# Mutating a minibinder against a methylated-DNA–protein-cysteine methyltransferase

The target is a methylated-DNA-[protein]-cysteine S-methyltransferase DNA binding domain-containing protein from Pezizomycotina.

Target sequence: MPEQSDEAAWWFQAVYSAIQQVPHGKVTSYGHIAKLLGYPKRARQVGVCLKHLPSYDASQPDQYSFHDQNVPWQRIINSKGGISARGDNGLAASRQVQRLRDEGVQVTDARGIEEAHVDLGSYGWFPSRLPNDSDDELSDAEIKSEESA

Starting binder sequence: QDWLERFAKIFRAQVDLAKMNLDELFEKIEEKGRAFIEQLAEEQGEPLSEEEKDAMIDDMAVKMVDAWTEQ

Predicted starting complex, target first:
Amino acid sequence: MPEQSDEAAWWFQAVYSAIQQVPHGKVTSYGHIAKLLGYPKRARQVGVCLKHLPSYDASQPDQYSFHDQNVPWQRIINSKGGISARGDNGLAASRQVQRLRDEGVQVTDARGIEEAHVDLGSYGWFPSRLPNDSDDELSDAEIKSEESA
Amino acid sequence: QDWLERFAKIFRAQVDLAKMNLDELFEKIEEKGRAFIEQLAEEQGEPLSEEEKDAMIDDMAVKMVDAWTEQ
């Protein structure tokens, strides 16, 4: 059924758009993005969106509306301030750490099995509403409920 | 990853992807994924850390979301 692909497309676009609103030099959590979108239990679903984020290809600049150069994926970390080194021998985590440092975010290096860490007191961004939302518009949760099948 | 393909085959046999929404899908991935991880750990004789288990659930989720969107 095309309903699953429509639901996926809506969720993916909503997540990427929300992540684009995270300020430069700040971080937030997977769970907080989910909460801002009206689905506080979808932290893992946010993570899946980030794992699907395509790489930008300069030879085809219009190929994807959302990609790793226009979605600041590096700004999304776990709720404890950690950047997990999972799979791929930690290559993705190393890239994330470097991109955050390029933004001026201090990252404490991983030590042994301990994750690289960002101080959420200094760099955390946890608003109650997305900046693009307004009092005159339906929330994403209300829109999602009306459109859900 | 041999275990991931094995999980996907078992999951498809036990769950009708065409009848799932996104929340239901992830509830089933957690449920069936945790059960699979326990079975795998027993077969291998090696305990898995909570971090390793969570990473496996993430990989399962990526795989099954791909399968789910193809419905």

All structures and binding effects here are computed, not measured, and may be mistaken.

## 1. E30Q/A55L

The binder's Glu30 forms a salt bridge with target Arg44, and its Ala55 rests against target Arg86. What happens with a neutral glutamine and a larger leucine?

The pair is predicted to destabilize the complex severely, leaving no reliable binding mode. Glutamine cannot balance the arginine's charge and leucine may crowd its neighbour, but either could be responsible. The starting design remains the baseline.

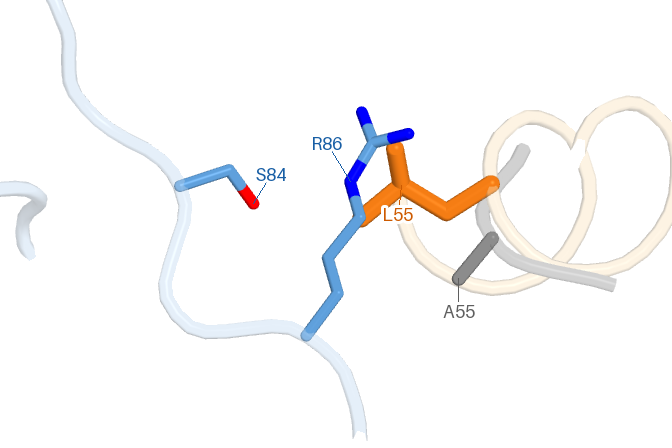
A55L overlaid on the earlier pose near target Ser84 and Arg86, with the old side chain gray, the new one orange and target residues blue. The close-ups each come from a single predicted structure, whose polar contacts are dashed; the discussion ignores those that don't recur across predictions.

## 2. F26M/V62F

Binder Phe26 lies against target Arg44, Gln45 and Val48, while binder Val62 meets target Val48, Lys51 and His52. How does the design fare with methionine at 26 and a ring at 62?

The modelled interface deteriorates sharply. Both new residues lose target Val48 while keeping their other partners. Methionine may cover this patch less well than a flat ring, and phenylalanine may be too bulky at 62.

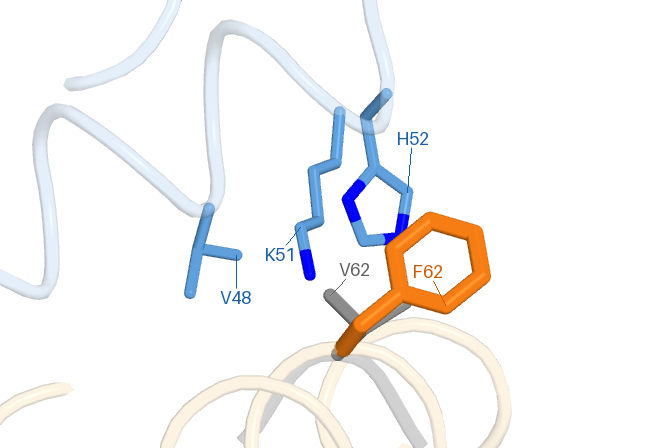
V62F with target Val48, Lys51 and His52.

## 3. A18Y/D58N

The backbone of binder Ala18 hydrogen-bonds to target Gln4, and binder Asp58 pairs with target Arg44 and Arg86. What follows from adding a tyrosine and neutralizing the aspartate?

This design is expected to be a much weaker binder. Tyr18 keeps the backbone bond and adds contact with target Met1, but Asn58 offers only a hydrogen bond to Arg44. The lost salt bridges are the likelier cause.

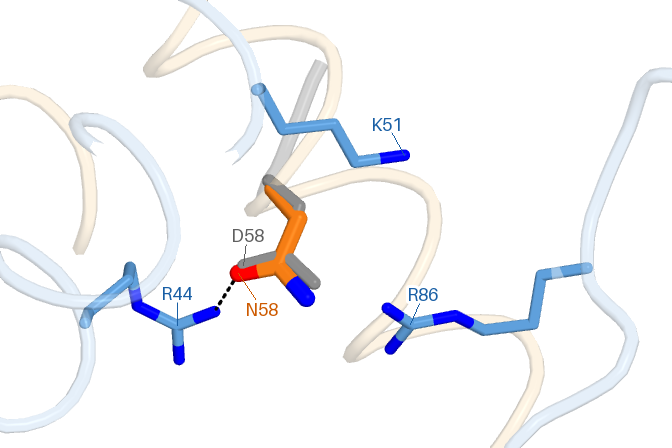
D58N with target Arg44, Lys51 and Arg86.

## 4. R34K/D58E

Binder Arg34 sits near the like charge of target Arg44, which binder Asp58 bridges along with Arg86. Does it matter if both residues change but keep their charges?

The mutations are expected to hurt. Lys34 has no lasting target contact, and Glu58 lies against target Lys51 instead of pairing with the arginines. The extra methylene probably misplaces the carboxylate, so charge alone seems insufficient.

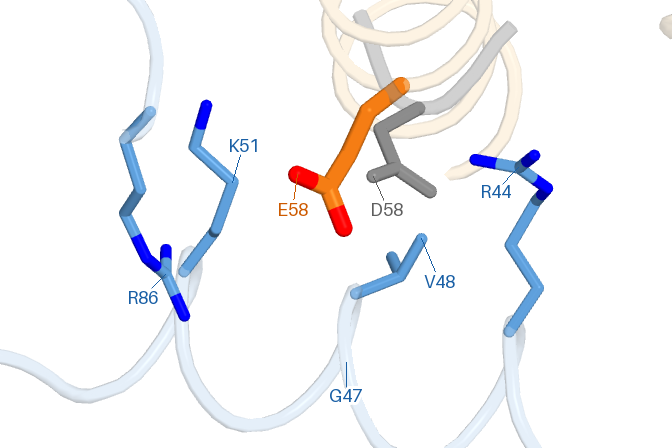
D58E amid target Arg44, Val48, Lys51 and Arg86.

## 5. T69N/Q71M

Binder Thr69 grazes target Gln4, Ser5 and Ala8, and the terminal Gln71 shares a backbone hydrogen bond with target Met1. How does this end of the binder respond to asparagine and methionine?

The modelled interface deteriorates. Asn69 only brushes target Ala8 and Phe12, and Met71 sits loosely by Met1 and Gln4 without the backbone bond. The end of the helix may be less well seated.

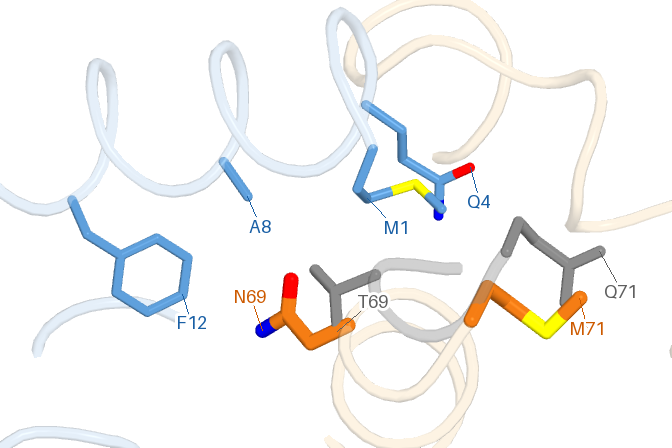
T69N/Q71M with target Met1, Gln4, Ala8 and Phe12.

## 6. A18S/V62Q

Binder Ala18 bonds to target Gln4 through its backbone, and binder Val62 contacts target Val48, Lys51 and His52. What do polar replacements do?

They are predicted to destabilize the complex greatly, and the binder's placement becomes uncertain. Serine retains the backbone groups at 18, so suspicion falls on glutamine, which may be too long for position 62.

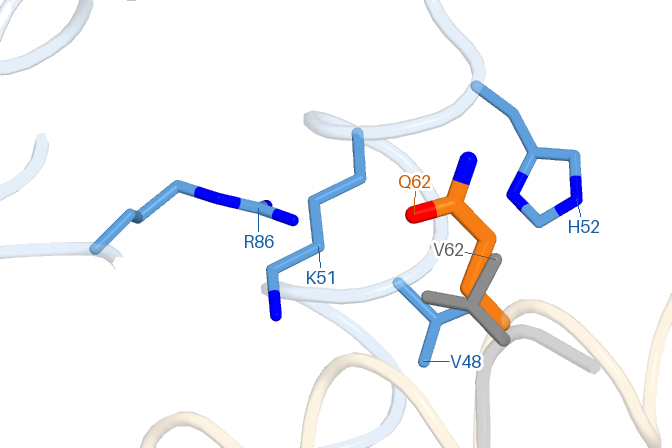
V62Q with target Val48, Lys51, His52 and Arg86.

## 7. D23G/D54E

Binder Asp23 forms a salt bridge with target Arg42. Binder Asp54 pairs with target Arg44 and Arg86 and also makes a backbone hydrogen bond with Arg44. What if one acid is removed and the other lengthened?

A far weaker binder is expected, with no convincing docked arrangement. Glycine gives up a salt bridge and tends to loosen helices, while glutamate may overshoot the position that aspartate fills.

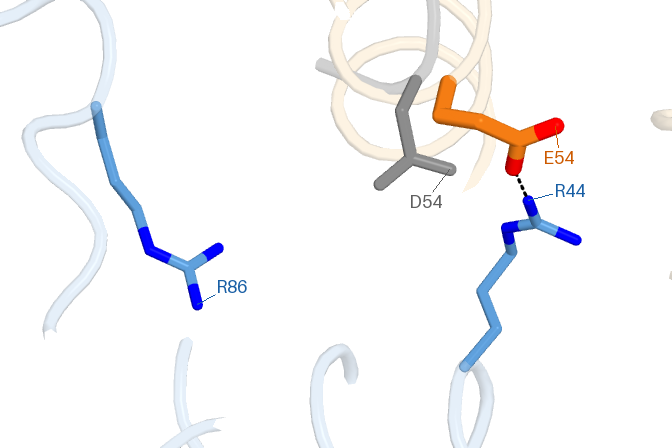
D54E with target Arg44 and Arg86.

## 8. E30Y/A55Q

Binder Glu30 pairs with target Arg44, and binder Ala55 touches target Arg86. Can tyrosine and glutamine take their places?

The change is expected to hurt badly, and no dependable pose emerges. Tyrosine can stack on arginine but lacks a negative charge. As in design 1, position 30 loses its acid while 55 grows, so the two explanations stay entangled.

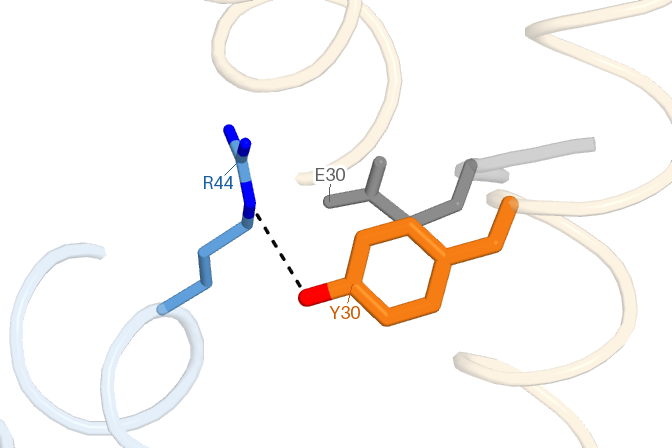
E30Y beside target Arg44.

## 9. F26W/V65P

Binder Phe26 covers target Arg44, Gln45 and Val48, and binder Val65 meets target Phe12 and Val48. What is the effect of a larger ring and a proline?

The modelled interface deteriorates drastically, with no trustworthy fit. Proline lacks a backbone NH and probably distorts the binder's third helix, so this says little about tryptophan alone.

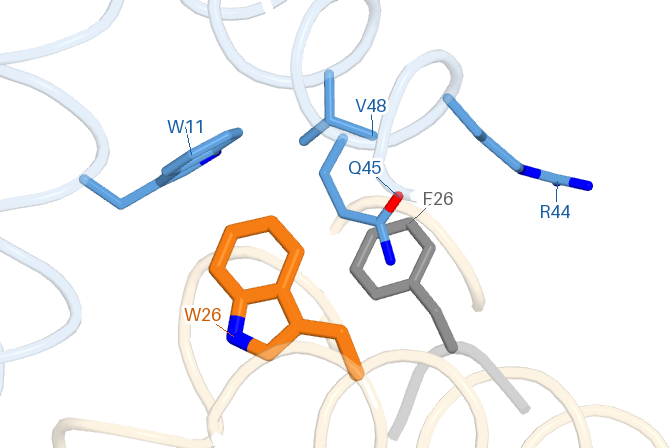
F26W with target Trp11, Arg44, Gln45 and Val48.

## 10. A8S/V62S

Binder Ala8, in the first helix, has no persistent target contact, while binder Val62 touches target Val48, Lys51 and His52. What happens when both become serine?

The pair is predicted to stabilize the complex, and this design becomes the baseline. Ser8 stays off the interface, Ser62 contacts only target Lys51, and binder Ala55 loses target Arg86. Having fewer contacts does not explain the gain. Given the results with phenylalanine and glutamine, a small residue at 62 may let the helix settle better, though Ser8 could contribute.

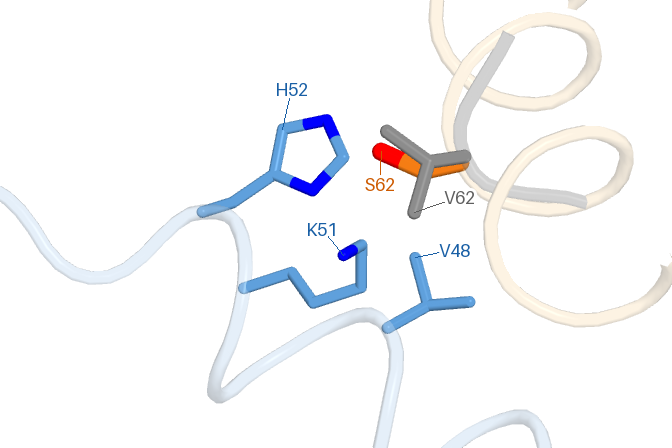
V62S with target Val48, Lys51 and His52.

## 11. A61L/W68L

In the new baseline, binder Ala61 lightly touches target Arg44 and Val48, and binder Trp68 lies across target Gln4, Glu7 and Ala8. How does leucine serve at both positions?

The design is expected to bind far more weakly and finds no well-defined placement. Leucine may be too large for the gap at 61 and too small to replace the indole at 68.

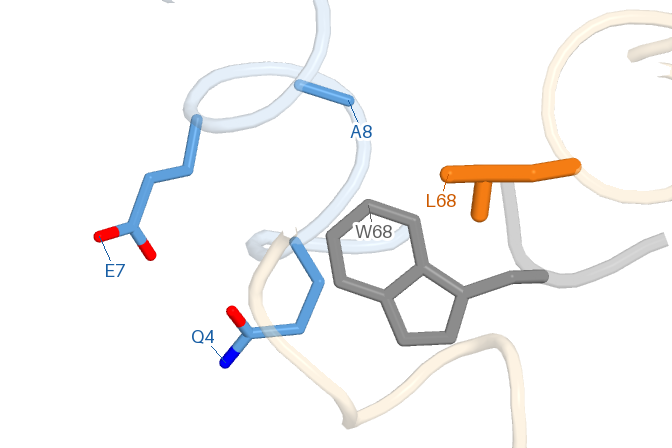
W68L with target Gln4, Glu7 and Ala8.

## 12. N21D/L22E

Binder Asn21 skims target Glu7. Binder Leu22 makes a backbone hydrogen bond with Glu7 and nestles against it and target Trp11 and Gln45. What do two acids do here?

They are predicted to destabilize the complex heavily, leaving the pose unresolved. Both probably repel Glu7, and glutamate also removes a nonpolar partner for Trp11.

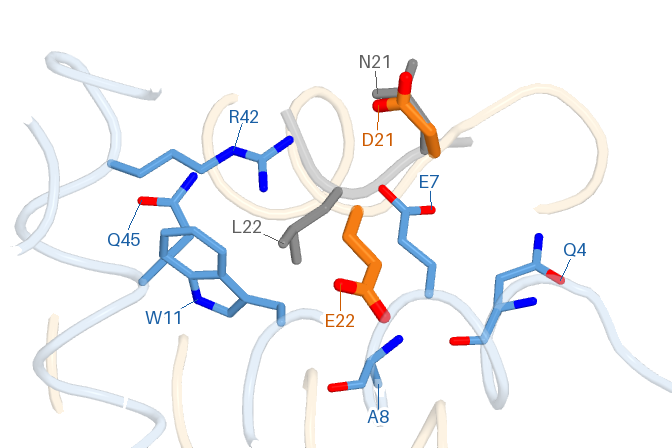
N21D/L22E overlaid on the earlier pose near target Glu7, Trp11, Arg42 and Gln45.

## 13. I57M/W68F

Binder Ile57 leans on target Arg44, and binder Trp68 spans target Gln4, Glu7 and Ala8. Are chemically similar replacements interchangeable with them?

The modelled interface deteriorates markedly. Met57 still meets Arg44, but Phe68 loses Glu7 and the binder shifts. Its Ala18, Leu22 and Phe26 let go of target Gln4, Gln45 and Arg44, respectively. The broader tryptophan ring may help hold the whole binder in register.

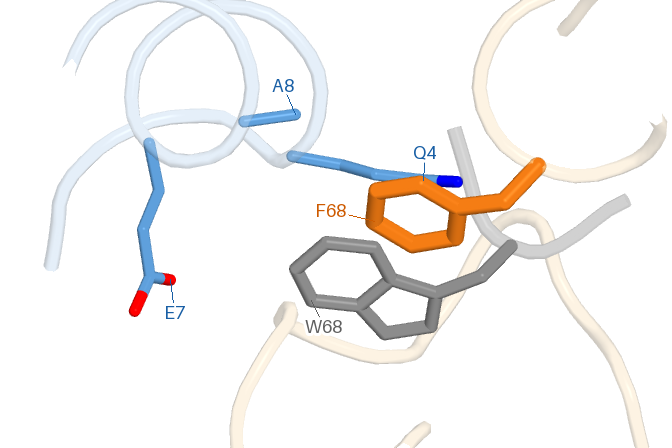
W68F with target Gln4, Glu7 and Ala8.

## 14. E30Q/D54Y

Binder Glu30 and Asp54 both form salt bridges with target Arg44, and Asp54 adds a backbone hydrogen bond. What comes of making both neutral?

This is expected to hurt greatly, and no credible binding geometry remains. Arg44 probably needs the surrounding acids to offset its charge, although tyrosine's bulk may also interfere.

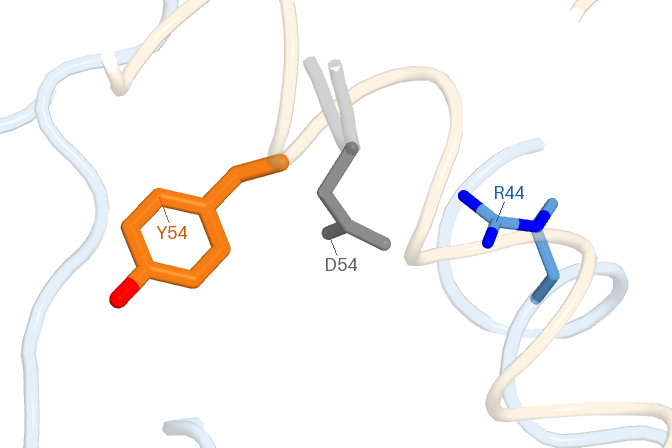
D54Y overlaid on the earlier pose beside target Arg44.

## 15. M20L/W68T

Binder Met20 makes only glancing contact with target Gln4, while binder Trp68 covers target Gln4, Glu7 and Ala8. How do leucine and threonine compare?

A much weaker binder is predicted. Leu20 gains a backbone hydrogen bond with Gln4, but Thr68 reaches only Gln4, and binder Ser62 loses target Lys51. As in designs 11 and 13, shrinking residue 68 is the likely problem.

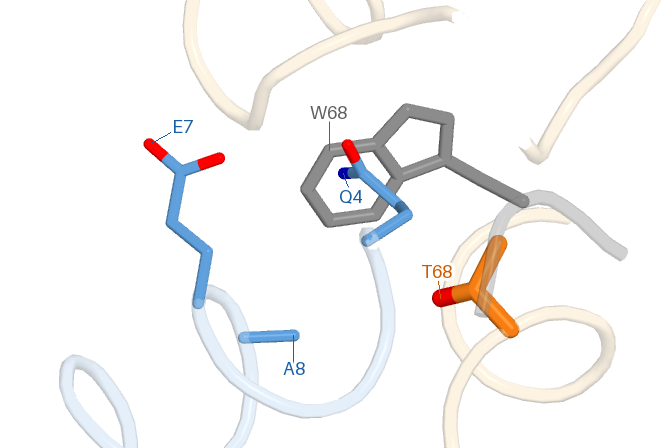
W68T with target Gln4, Glu7 and Ala8.

## 16. L17I/D58E

Binder Leu17 sits at the edge of contact with target Gln4, and binder Asp58 bridges target Arg44 and Arg86. What results from isoleucine at 17 and glutamate at 58?

The mutations are predicted to destabilize the complex substantially. Ile17 gains a backbone hydrogen bond with Gln4. Glu58 pairs with Arg86 and touches target Lys51, but loses Arg44. Every replacement at 58 gives up the Arg44 salt bridge, suggesting that it matters.

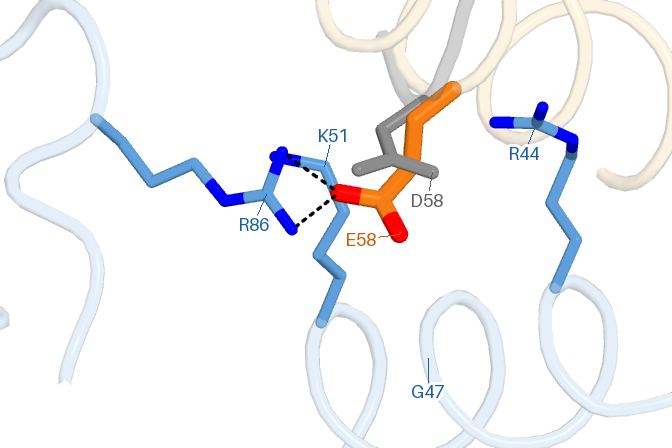
D58E with target Arg44, Gly47, Lys51 and Arg86.

## 17. L22K/Q71T

Binder Leu22 sits against target Glu7, Trp11 and Gln45, and in this baseline binder Gln71 just brushes target Gln4. What do lysine and threonine bring?

The modelled interface deteriorates severely, with no settled pose. Lysine could in principle pair with Glu7, but it would bring positive charge near target Arg42. Together with design 12, this suggests that position 22 tolerates neither charge.

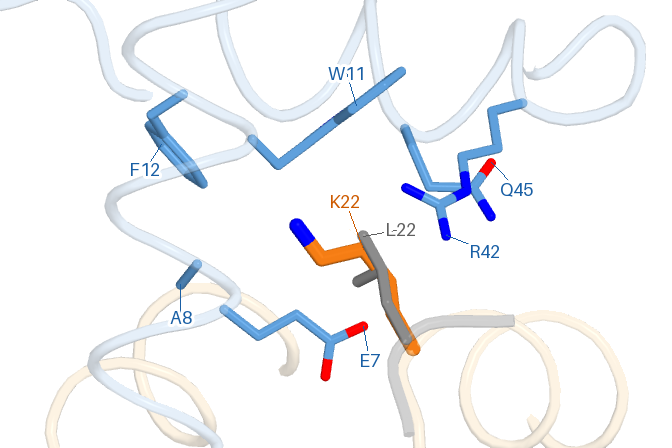
L22K overlaid on the earlier pose near target Glu7, Trp11, Arg42 and Gln45.

## 18. L22F/E51K

Binder Leu22 contacts target Glu7, Trp11 and Gln45, whereas binder Glu51 has no regular partner on the target. What follows from a ring at 22 and a charge reversal at 51?

This design is expected to be a stronger binder and becomes the baseline. Phe22 keeps leucine's partners and adds target Arg42, though the backbone bond with Glu7 is gone. The binder's new Lys51 forms a salt bridge with target Glu115 and hydrogen-bonds to the backbone of target Glu114. Binder Thr69 now rests on target Ser5, while Trp68 loses target Ala8. Fuller packing and the new charge pair may both contribute.

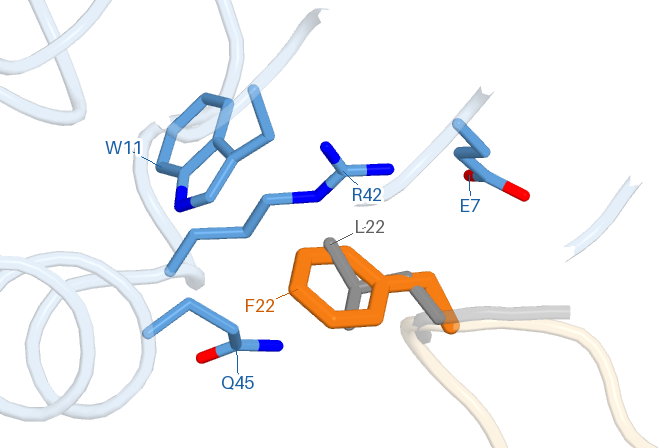
L22F with target Glu7, Trp11, Arg42 and Gln45.

## What the target wants

The best design is design 18, which carries A8S/L22F/E51K/V62S. It is predicted to bind more strongly than the starting design, with a confidently modelled interface.

Final binder sequence: QDWLERFSKIFRAQVDLAKMNFDELFEKIEEKGRAFIEQLAEEQGEPLSEKEKDAMIDDMASKMVDAWTEQ

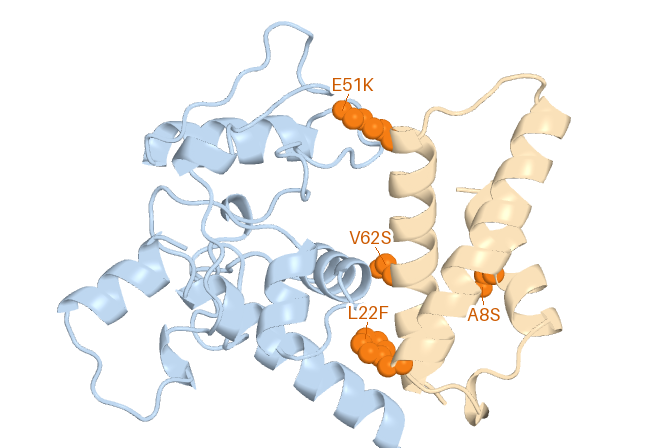
The final complex, with the target pale blue, the binder pale orange and side chains that differ from the start as orange spheres.

Because the mutations come in pairs, preferences at single positions are inferences. The predictions favor acids facing the target's arginines: binder Glu30, Asp54 and Asp58 around target Arg44, and binder Asp23 at target Arg42. Reach appears to matter as well as charge, with aspartate preferred at 54 and 58.

They also favor broad nonpolar side chains: binder Phe22 by target Trp11, Phe26 over target Arg44, Gln45 and Val48, and Trp68 against target Gln4 and Glu7. A small serine suits binder position 62 beside target Lys51, and a lysine at binder position 51 complements target Glu115.

The predictions argue against neutralizing the acids, placing a charge at 22, shrinking Trp68, enlarging residues 55, 61 or 62, and putting proline in the third helix.